# Side-chain swaps in a helical minibinder against a bacterial protein-tyrosine-phosphatase

The binder covers a patch of a bacterial protein-tyrosine-phosphatase where a helix meets the loop leading into it. Hydrophobic side chains from both form the middle of this surface, with charged residues and exposed backbone around the edges. The binder, 81 residues long, lays two helices across it.

Target sequence: MRFNNILIVCVGNICRSPMTEAIFKLHLQQAQSPIKVSSAGIGALIGHPADPFVNEILREQKGIDCSAHRARQLNKEMLAESELILVMENVHCKKIKRQFPAACGKVHLLGNWSNFEIPDPYKMPKQFFVDIYHLILQGVEEWQTKLT

Starting binder: GRRRRRRRRRIRRRRRRFLKYARQAKLQLEQLEQQLKDGEKKNNPEFKKYLKDFKYNYKRLKKYVKKLKKQEKKEEKKEKQ

This is the structural model for those sequences.
Amino acid sequence: MRFNNILIVCVGNICRSPMTEAIFKLHLQQAQSPIKVSSAGIGALIGHPADPFVNEILREQKGIDCSAHRARQLNKEMLAESELILVMENVHCKKIKRQFPAACGKVHLLGNWSNFEIPDPYKMPKQFFVDIYHLILQGVEEWQTKLT
Amino acid sequence: GRRRRRRRRRIRRRRRRFLKYARQAKLQLEQLEQQLKDGEKKNNPEFKKYLKDFKYNYKRLKKYVKKLKKQEKKEEKKEKQ
Repeated sequence: MRFNNILIVCVGNICRSPMTEAIFKLHLQQAQSPIKVSSAGIGALIGHPADPFVNEILREQKGIDCSAHRARQLNKEMLAESELILVMENVHCKKIKRQFPAACGKVHLLGNWSNFEIPDPYKMPKQFFVDIYHLILQGVEEWQTKLT
Repeated sequence: GRRRRRRRRRIRRRRRRFLKYARQAKLQLEQLEQQLKDGEKKNNPEFKKYLKDFKYNYKRLKKYVKKLKKQEKKEEKKEKQ
């Protein structure tokens, strides 16, 4: 199967999915892959930037600046444009399948290959964000090996 | 076998780490709720929103740790078979 567009989904689109989008974009760019990555939220804080800890950690760990990120609400068009939709928790998967049944076959956990979920770091200490960064990195790397 | 035992140890380490966060969050939540009871922050809507969001995130963290505990038990059961 060929993947041209990957959509990363969490709830607010300010913590987990912007971090995942940024890491995935960097890794695919380094691999010279034409796959495009975007993100959205099931209940987005529309127009908000990424959480400050997200930008701090991405800068520290990967040299990435995500200050231009603005949260956006997941919609049918975003799902239709993407061949792969990656979510953080099984409850996100169920929500998307219920609200958008046409996307059912495209939705998977970011942690699918090692069977893990990624907890919401919102309002948690920076070290919590560091721990979920490592979970996100594992998920991105595992998916990347399947896509290339 | 060795792969299943390694996976169970990884899940256990993850559970212990996030349980530590849950314990820290519980202590902070108790302090915040006491501030509300003492009236210091009773009429502060920003504090009430912060407390509501914190409480919600704490509940979600507890559920995540509980899921890891269940997953750890499932792997332990499979190891014994």

Every structure and every effect on binding described here comes from computation, not measurement. Each mutant is compared with the parent sequence, meaning the best design up to that point, and its swaps are kept only if it improves on that parent. All swaps are in the binder.

## 1. Y50M and Y64I

Together, Y50M and Y64I are expected to reduce affinity sharply, and the mutant cannot be placed reliably. In the parent, binder Tyr50 only grazes target Lys123, whereas Tyr64 lies against target Glu117 and Pro119 and hydrogen-bonds to the Glu117 backbone. Isoleucine has neither ring nor hydroxyl, making Y64I the likelier cause, though the swaps are not separated.

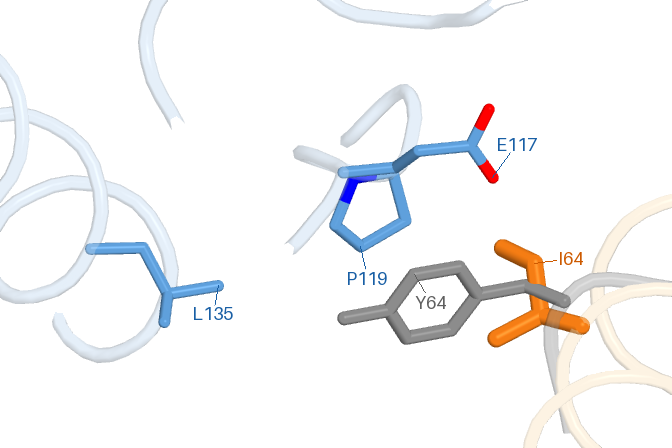
Y64I, laid onto the parent's pose, near target Glu117, Pro119 and Leu135, with the old side chain gray, the new one orange and target residues blue. Dashes in these pictures mark polar contacts in a single prediction; some don't hold up in repeat predictions, and the text doesn't count them.

## 2. R60N

The predicted effect of R60N is positive. Binder Arg60, on the second helix, forms a salt bridge with target Glu89, while the shorter, neutral asparagine makes no lasting contact. The contacts do not explain the gain, but this bridge is evidently dispensable. Asn60 enters the parent sequence.

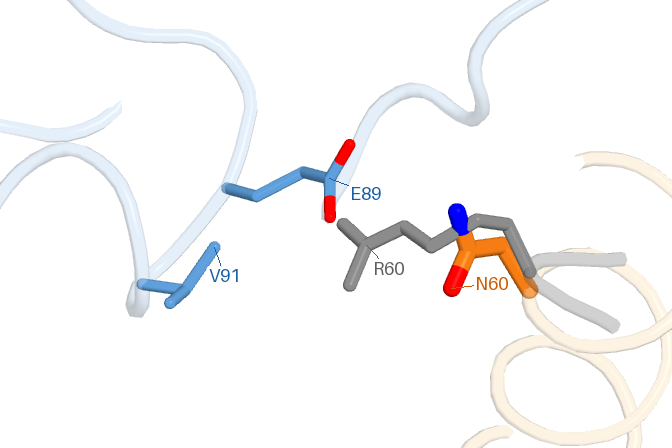
R60N beside target Glu89 and Val91.

## 3. L61M

With L61M, the modelled interaction gets much weaker. Binder Leu61 rests against target Met124 and Phe128, and the methionine mutant has no dependable pose. Both residues are hydrophobic, so the site probably prefers leucine's compact, branched shape to a longer, flexible chain.

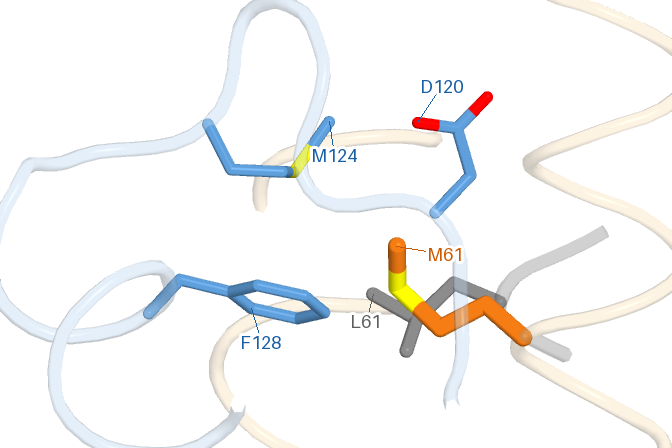
L61M among target Asp120, Met124 and Phe128.

## 4. F18I

F18I is far inferior by the score. From the first helix, binder Phe18 reaches target Pro119, Phe128, Asp131 and Ile132 in the middle of the patch. With isoleucine the binding mode becomes uncertain, perhaps because a smaller side chain cannot span both loop and helix.

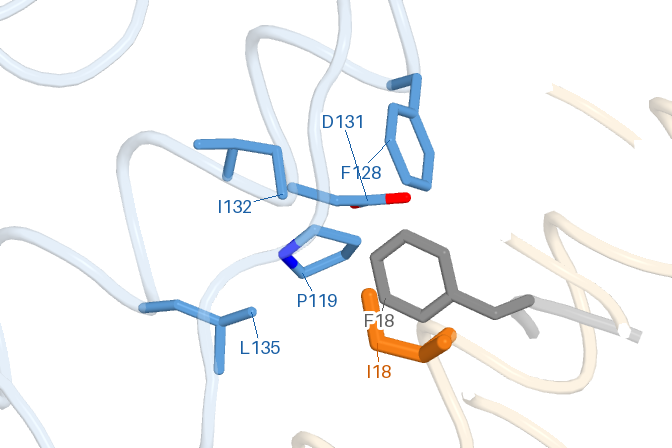
F18I facing target Pro119, Phe128, Asp131, Ile132 and Leu135.

## 5. R14E

R14E is expected to reduce affinity. Binder residue 14 touches target Leu135 as either arginine or glutamate, so the contacts alone give no reason. Charge reversal may be responsible, since it adds a carboxylate near target Glu117 on an already acidic surface.

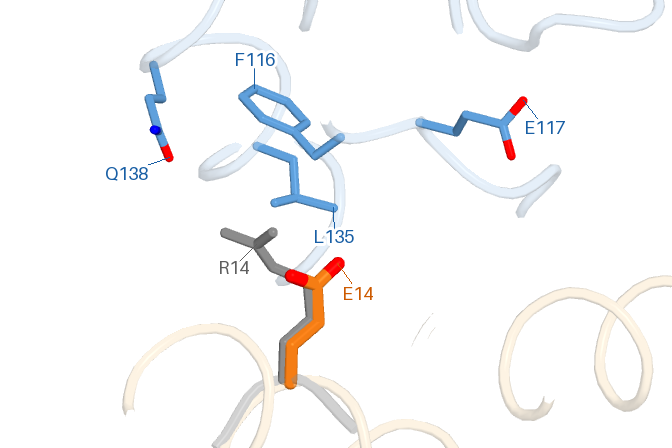
R14E near target Phe116, Glu117, Leu135 and Gln138.

## 6. F18L

For F18L, the predicted effect is strongly negative. The contacts of binder Phe18 with target Pro119, Phe128, Asp131 and Ile132 give way to an unsettled pose. Leucine branches farther from the backbone than isoleucine yet also fares badly, which suggests that hydrophobicity cannot substitute for the ring's size and shape.

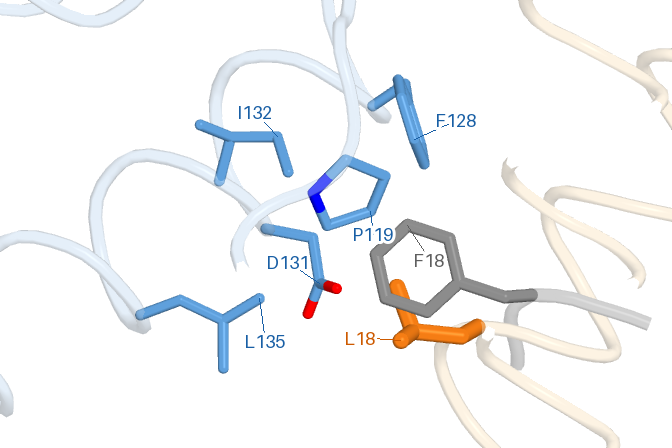
F18L facing target Pro119, Phe128, Asp131, Ile132 and Leu135.

## 7. K67R

The modelled interaction gets stronger with K67R. Binder Lys67 pairs with target Glu117 alone, while arginine forms salt bridges with both Glu117 and Glu89, the former partner of binder Arg60. Its longer reach and broad guanidinium group plausibly let it serve two carboxylates. Arg67 is carried forward alongside Asn60.

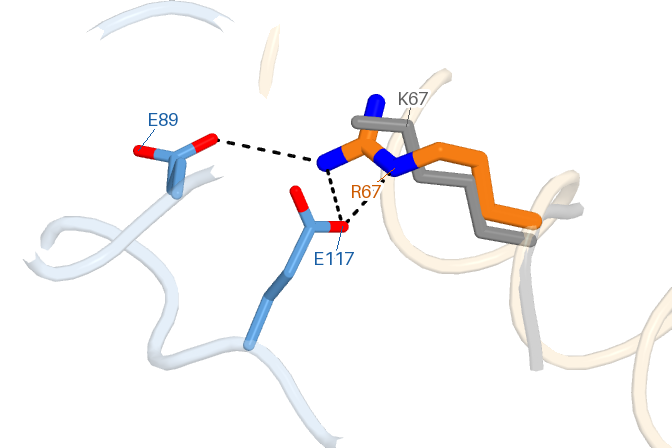
K67R with target Glu89 and Glu117.

## 8. F18Y and Y50Q

The mutant carrying F18Y and Y50Q is far inferior by the score, with no trustworthy pose. In the parent, binder Phe18 meets target Pro119, Phe128, Ile132 and Leu135, and Tyr50 leans on target Lys123. Tyrosine at 18 could force a hydroxyl into nonpolar surroundings, but the loss of the ring at 50 may also contribute.

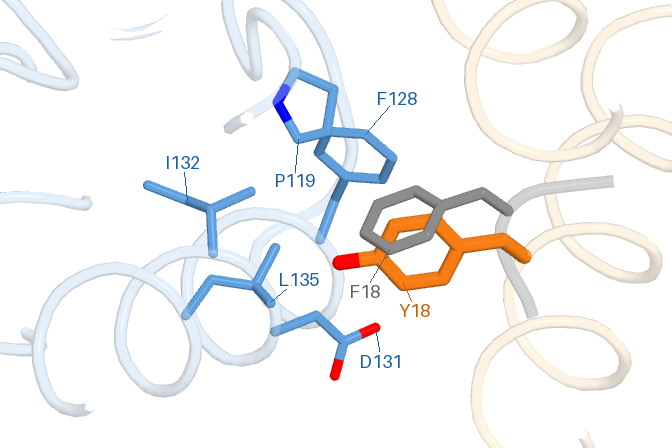
F18Y facing target Pro119, Phe128, Asp131, Ile132 and Leu135.

## 9. R17Q

R17Q has a negative predicted effect. Binder Arg17 both lies against target Asp131 and forms a salt bridge with it, whereas neutral glutamine hardly reaches it. Giving up the close fit and the charge pair together probably accounts for the decline.

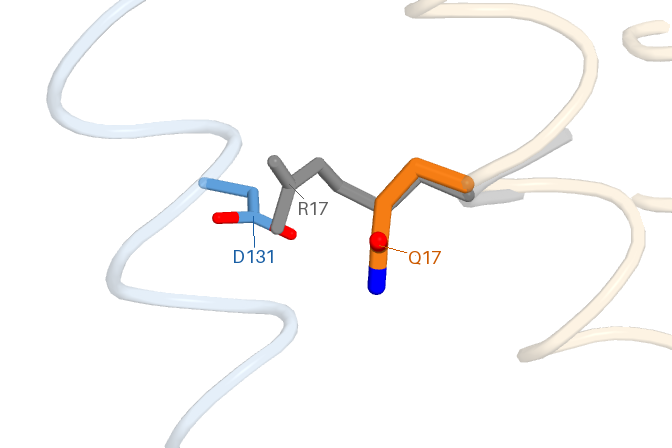
R17Q opposite target Asp131.

## 10. R7H and Y21V

R7H with Y21V is expected to reduce affinity. Binder residue 7 has no stable contact in either form. Binder Tyr21 covers target Gln127, Phe128 and Asp131, hydrogen-bonding to Asp131 and the Gln127 backbone, while valine keeps only the packing against Gln127 and Phe128.

Elsewhere, binder Arg14, Phe18 and Ala25 gain contacts with target Phe116, Asp131 and Pro125, respectively, and Arg67 loses its bridge to Glu89. The missing ring and polar contacts may outweigh these gains, although neither swap is tested alone.

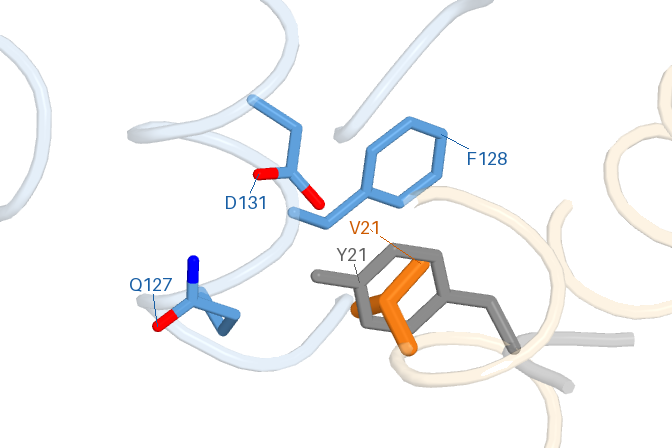
Y21V against target Gln127, Phe128 and Asp131.

## 11. F18V

Under F18V, the modelled interaction gets far weaker and no clear pose emerges. Valine is the smallest replacement so far for binder Phe18 and presumably leaves a gap among target Pro119, Phe128, Ile132 and Leu135.

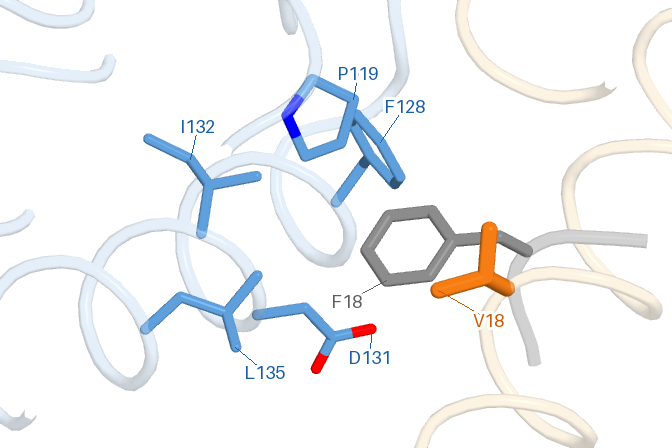
F18V facing target Pro119, Phe128, Asp131, Ile132 and Leu135.

## 12. N57W

A large drop in affinity is predicted for N57W. Binder Asn57 hydrogen-bonds to the backbone of target Tyr122, which holds the second helix close to the loop. The tryptophan mutant has no reliable placement, probably because there is too little room for its bulky rings.

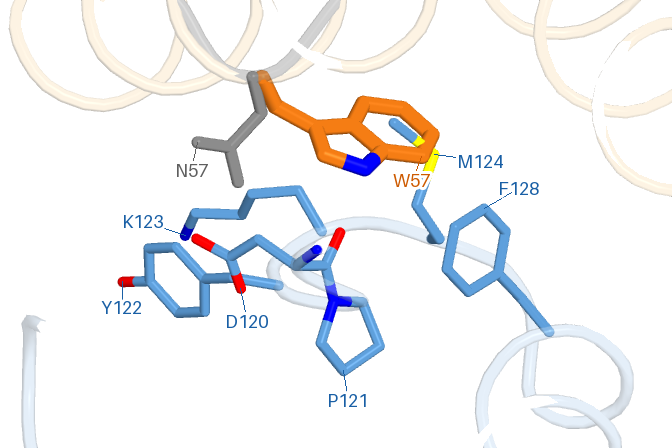
N57W, laid onto the parent's pose, amid target Asp120, Pro121, Tyr122, Lys123, Met124 and Phe128.

## 13. N57R

N57R is markedly inferior by the score. Arginine forms a salt bridge with target Asp120 and packs against Tyr122, but the hydrogen bond to the Tyr122 backbone disappears, as does binder Leu61's contact with target Met124. A new charge pair apparently cannot compensate for a long side chain where a short polar one fits.

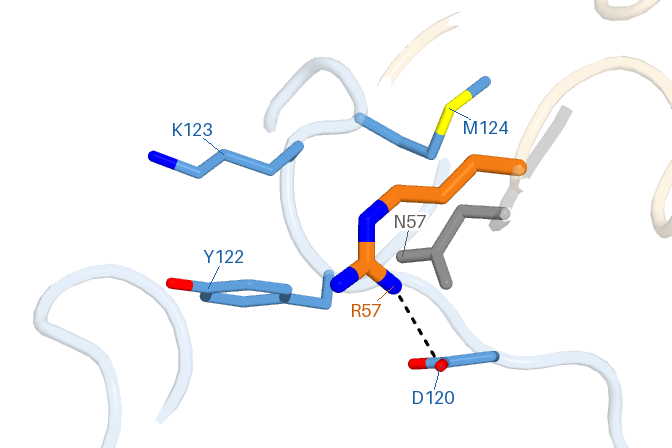
N57R near target Asp120, Tyr122, Lys123 and Met124.

## 14. Y21H and N57S

Y21H combined with N57S is expected to enhance affinity. Binder His21 keeps a ring against target Gln127 and Phe128 and a hydrogen bond to Asp131, though it gives up the bond to the Gln127 backbone and the packing on Asp131. Binder Ser57 preserves the bond to the target's Tyr122 backbone.

Binder Arg14, Phe18 and Asp53 gain contacts with target Phe116, Asp131 and Tyr122, respectively, while Leu61 leaves Met124. The smaller side chains may let the helices settle more snugly, but the credit cannot be divided. Both swaps join the parent sequence.

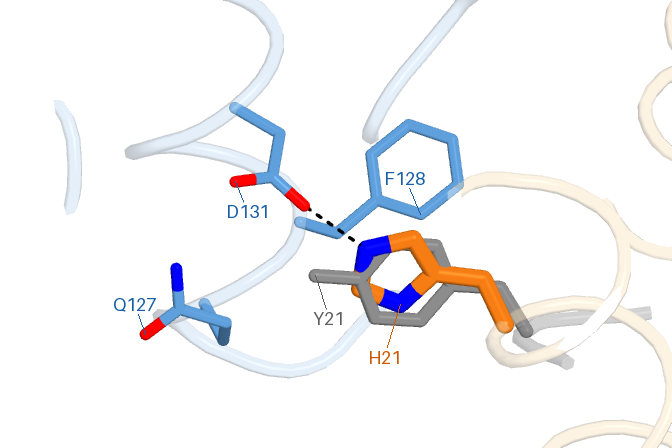
Y21H against target Gln127, Phe128 and Asp131.

## 15. R7Q and R17I

R7Q and R17I leave predicted affinity about the same. Binder Gln7 adds a hydrogen bond to the backbone of target Ser114, where arginine had no steady partner. Binder Ile17 loses the salt bridge to target Asp131 but, unlike glutamine, stays packed against it. Either that packing suffices or the new bond offsets the loss.

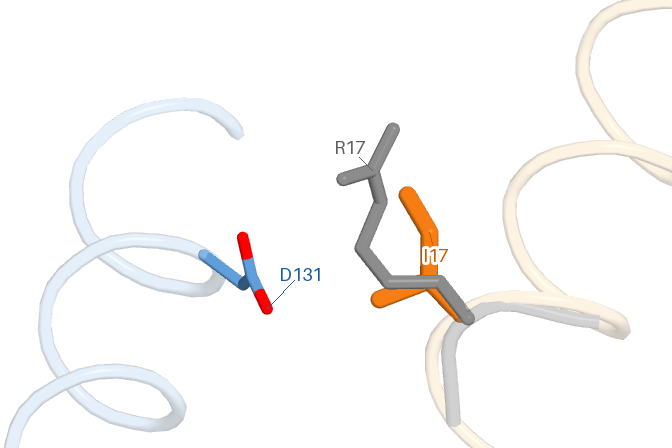
R17I opposite target Asp131.

## 16. D53E

The predicted effect of D53E is neutral. Binder Asp53 touches target Tyr122 and Lys123; the longer glutamate stays against Lys123 and forms a salt bridge with it, but leaves Tyr122. The exchange seems to be an even one, and Asp53 stays.

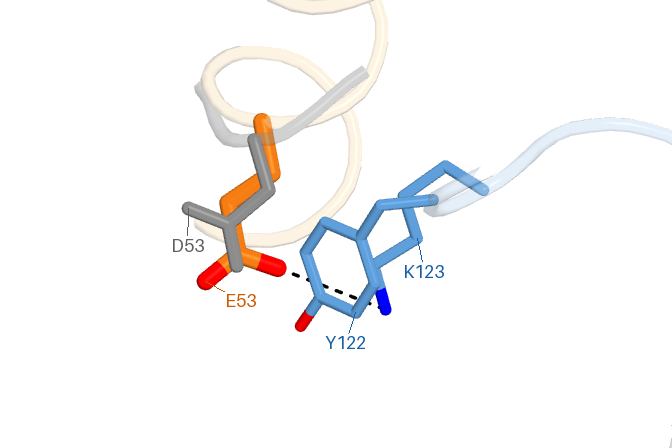
D53E beside target Tyr122 and Lys123.

## 17. H21N and D53E

With H21N and D53E, the modelled interaction gets much weaker. Binder Asn21 still touches target Phe128 and hydrogen-bonds to Asp131, but loses Gln127. Binder Glu53 again trades target Tyr122 for a bridge to Lys123, and binder Phe54 and Ser57 pick up target Met124.

Since D53E alone changes little, H21N is the probable cause. Together with the valine mutant, this suggests that position 21 needs a ring as well as a hydrogen bond.

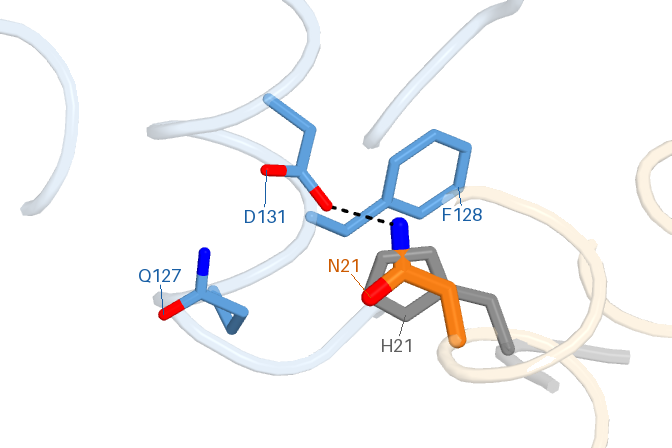
H21N against target Gln127, Phe128 and Asp131.

## 18. E30K and K59Q

By the score, E30K with K59Q is level with the parent. One swap reverses a charge on the binder's first helix and the other removes a charge from the second. Neither position holds a contact with the target before or after, consistent with the lack of effect.

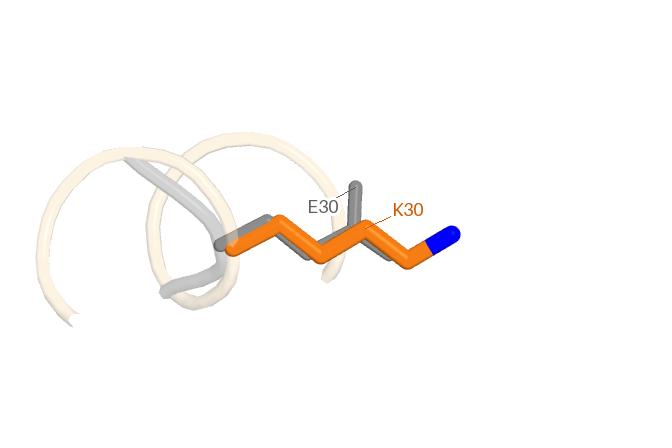
E30K, with no target residue close enough to be drawn.

## 19. D53E and E79V

No appreciable change in affinity is expected from D53E and E79V. Binder Glu53 once more bridges to target Lys123 and leaves Tyr122. Position 79, near the binder's end, engages the target as neither glutamate nor valine, and the pair behaves like D53E alone.

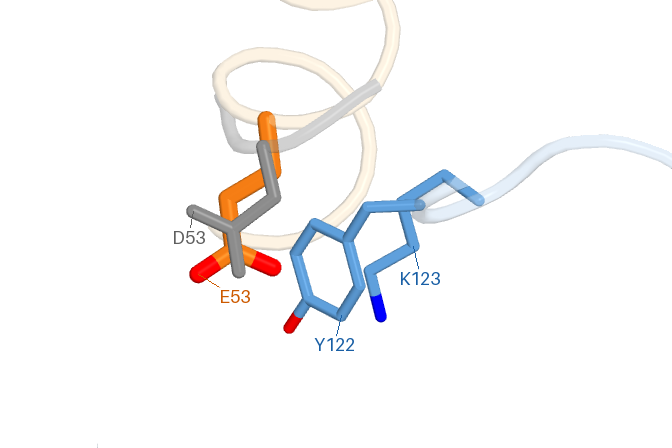
D53E beside target Tyr122 and Lys123.

## The resulting design and what the target wants

The best design is mutant 14, which carries Y21H, N57S, R60N and K67R. It is far superior to the starting binder by the score, and its interface is predicted with confidence.

Final binder: GRRRRRRRRRIRRRRRRFLKHARQAKLQLEQLEQQLKDGEKKNNPEFKKYLKDFKYSYKNLKKYVKRLKKQEKKEEKKEKQ

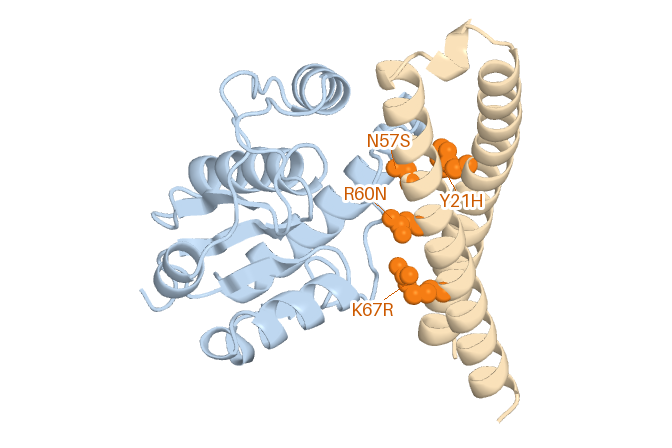
The whole final complex, with the target pale blue, the binder pale orange and the side chains that differ from the start as orange spheres.

At the centre, the predictions favor a precise hydrophobic fit: binder Phe18 against target Pro119, Phe128, Ile132 and Leu135, and binder Leu61 against Phe128. Next to these, they favor a hydrogen-bonding ring at binder position 21, such as histidine, covering target Gln127 and Phe128 and bonding to Asp131.

Along the target's loop, the favored design bonds to the backbone: binder Ser57 to Tyr122, Tyr64 to Glu117 and Gln71 to Asn115. Position 57 appears to need a small polar residue. Tyr64 is changed only as part of a pair and Gln71 not at all, so their importance is less certain.

At the edges, the predictions favor binder Arg67 between target Glu89 and Glu117, Arg14 over Phe116 and Leu135, and a side chain at 17 that stays against Asp131, with arginine the best supported. Asparagine is preferred to arginine at 60, and either acidic residue serves at 53.

The choices to avoid, by these predictions, are smaller aliphatic residues at 18, methionine at 61, bulky residues at 57, glutamate at 14, glutamine at 17 and probably ringless residues at 21. An added salt bridge is no assurance of better predicted binding, especially when it displaces a close fit or a backbone hydrogen bond.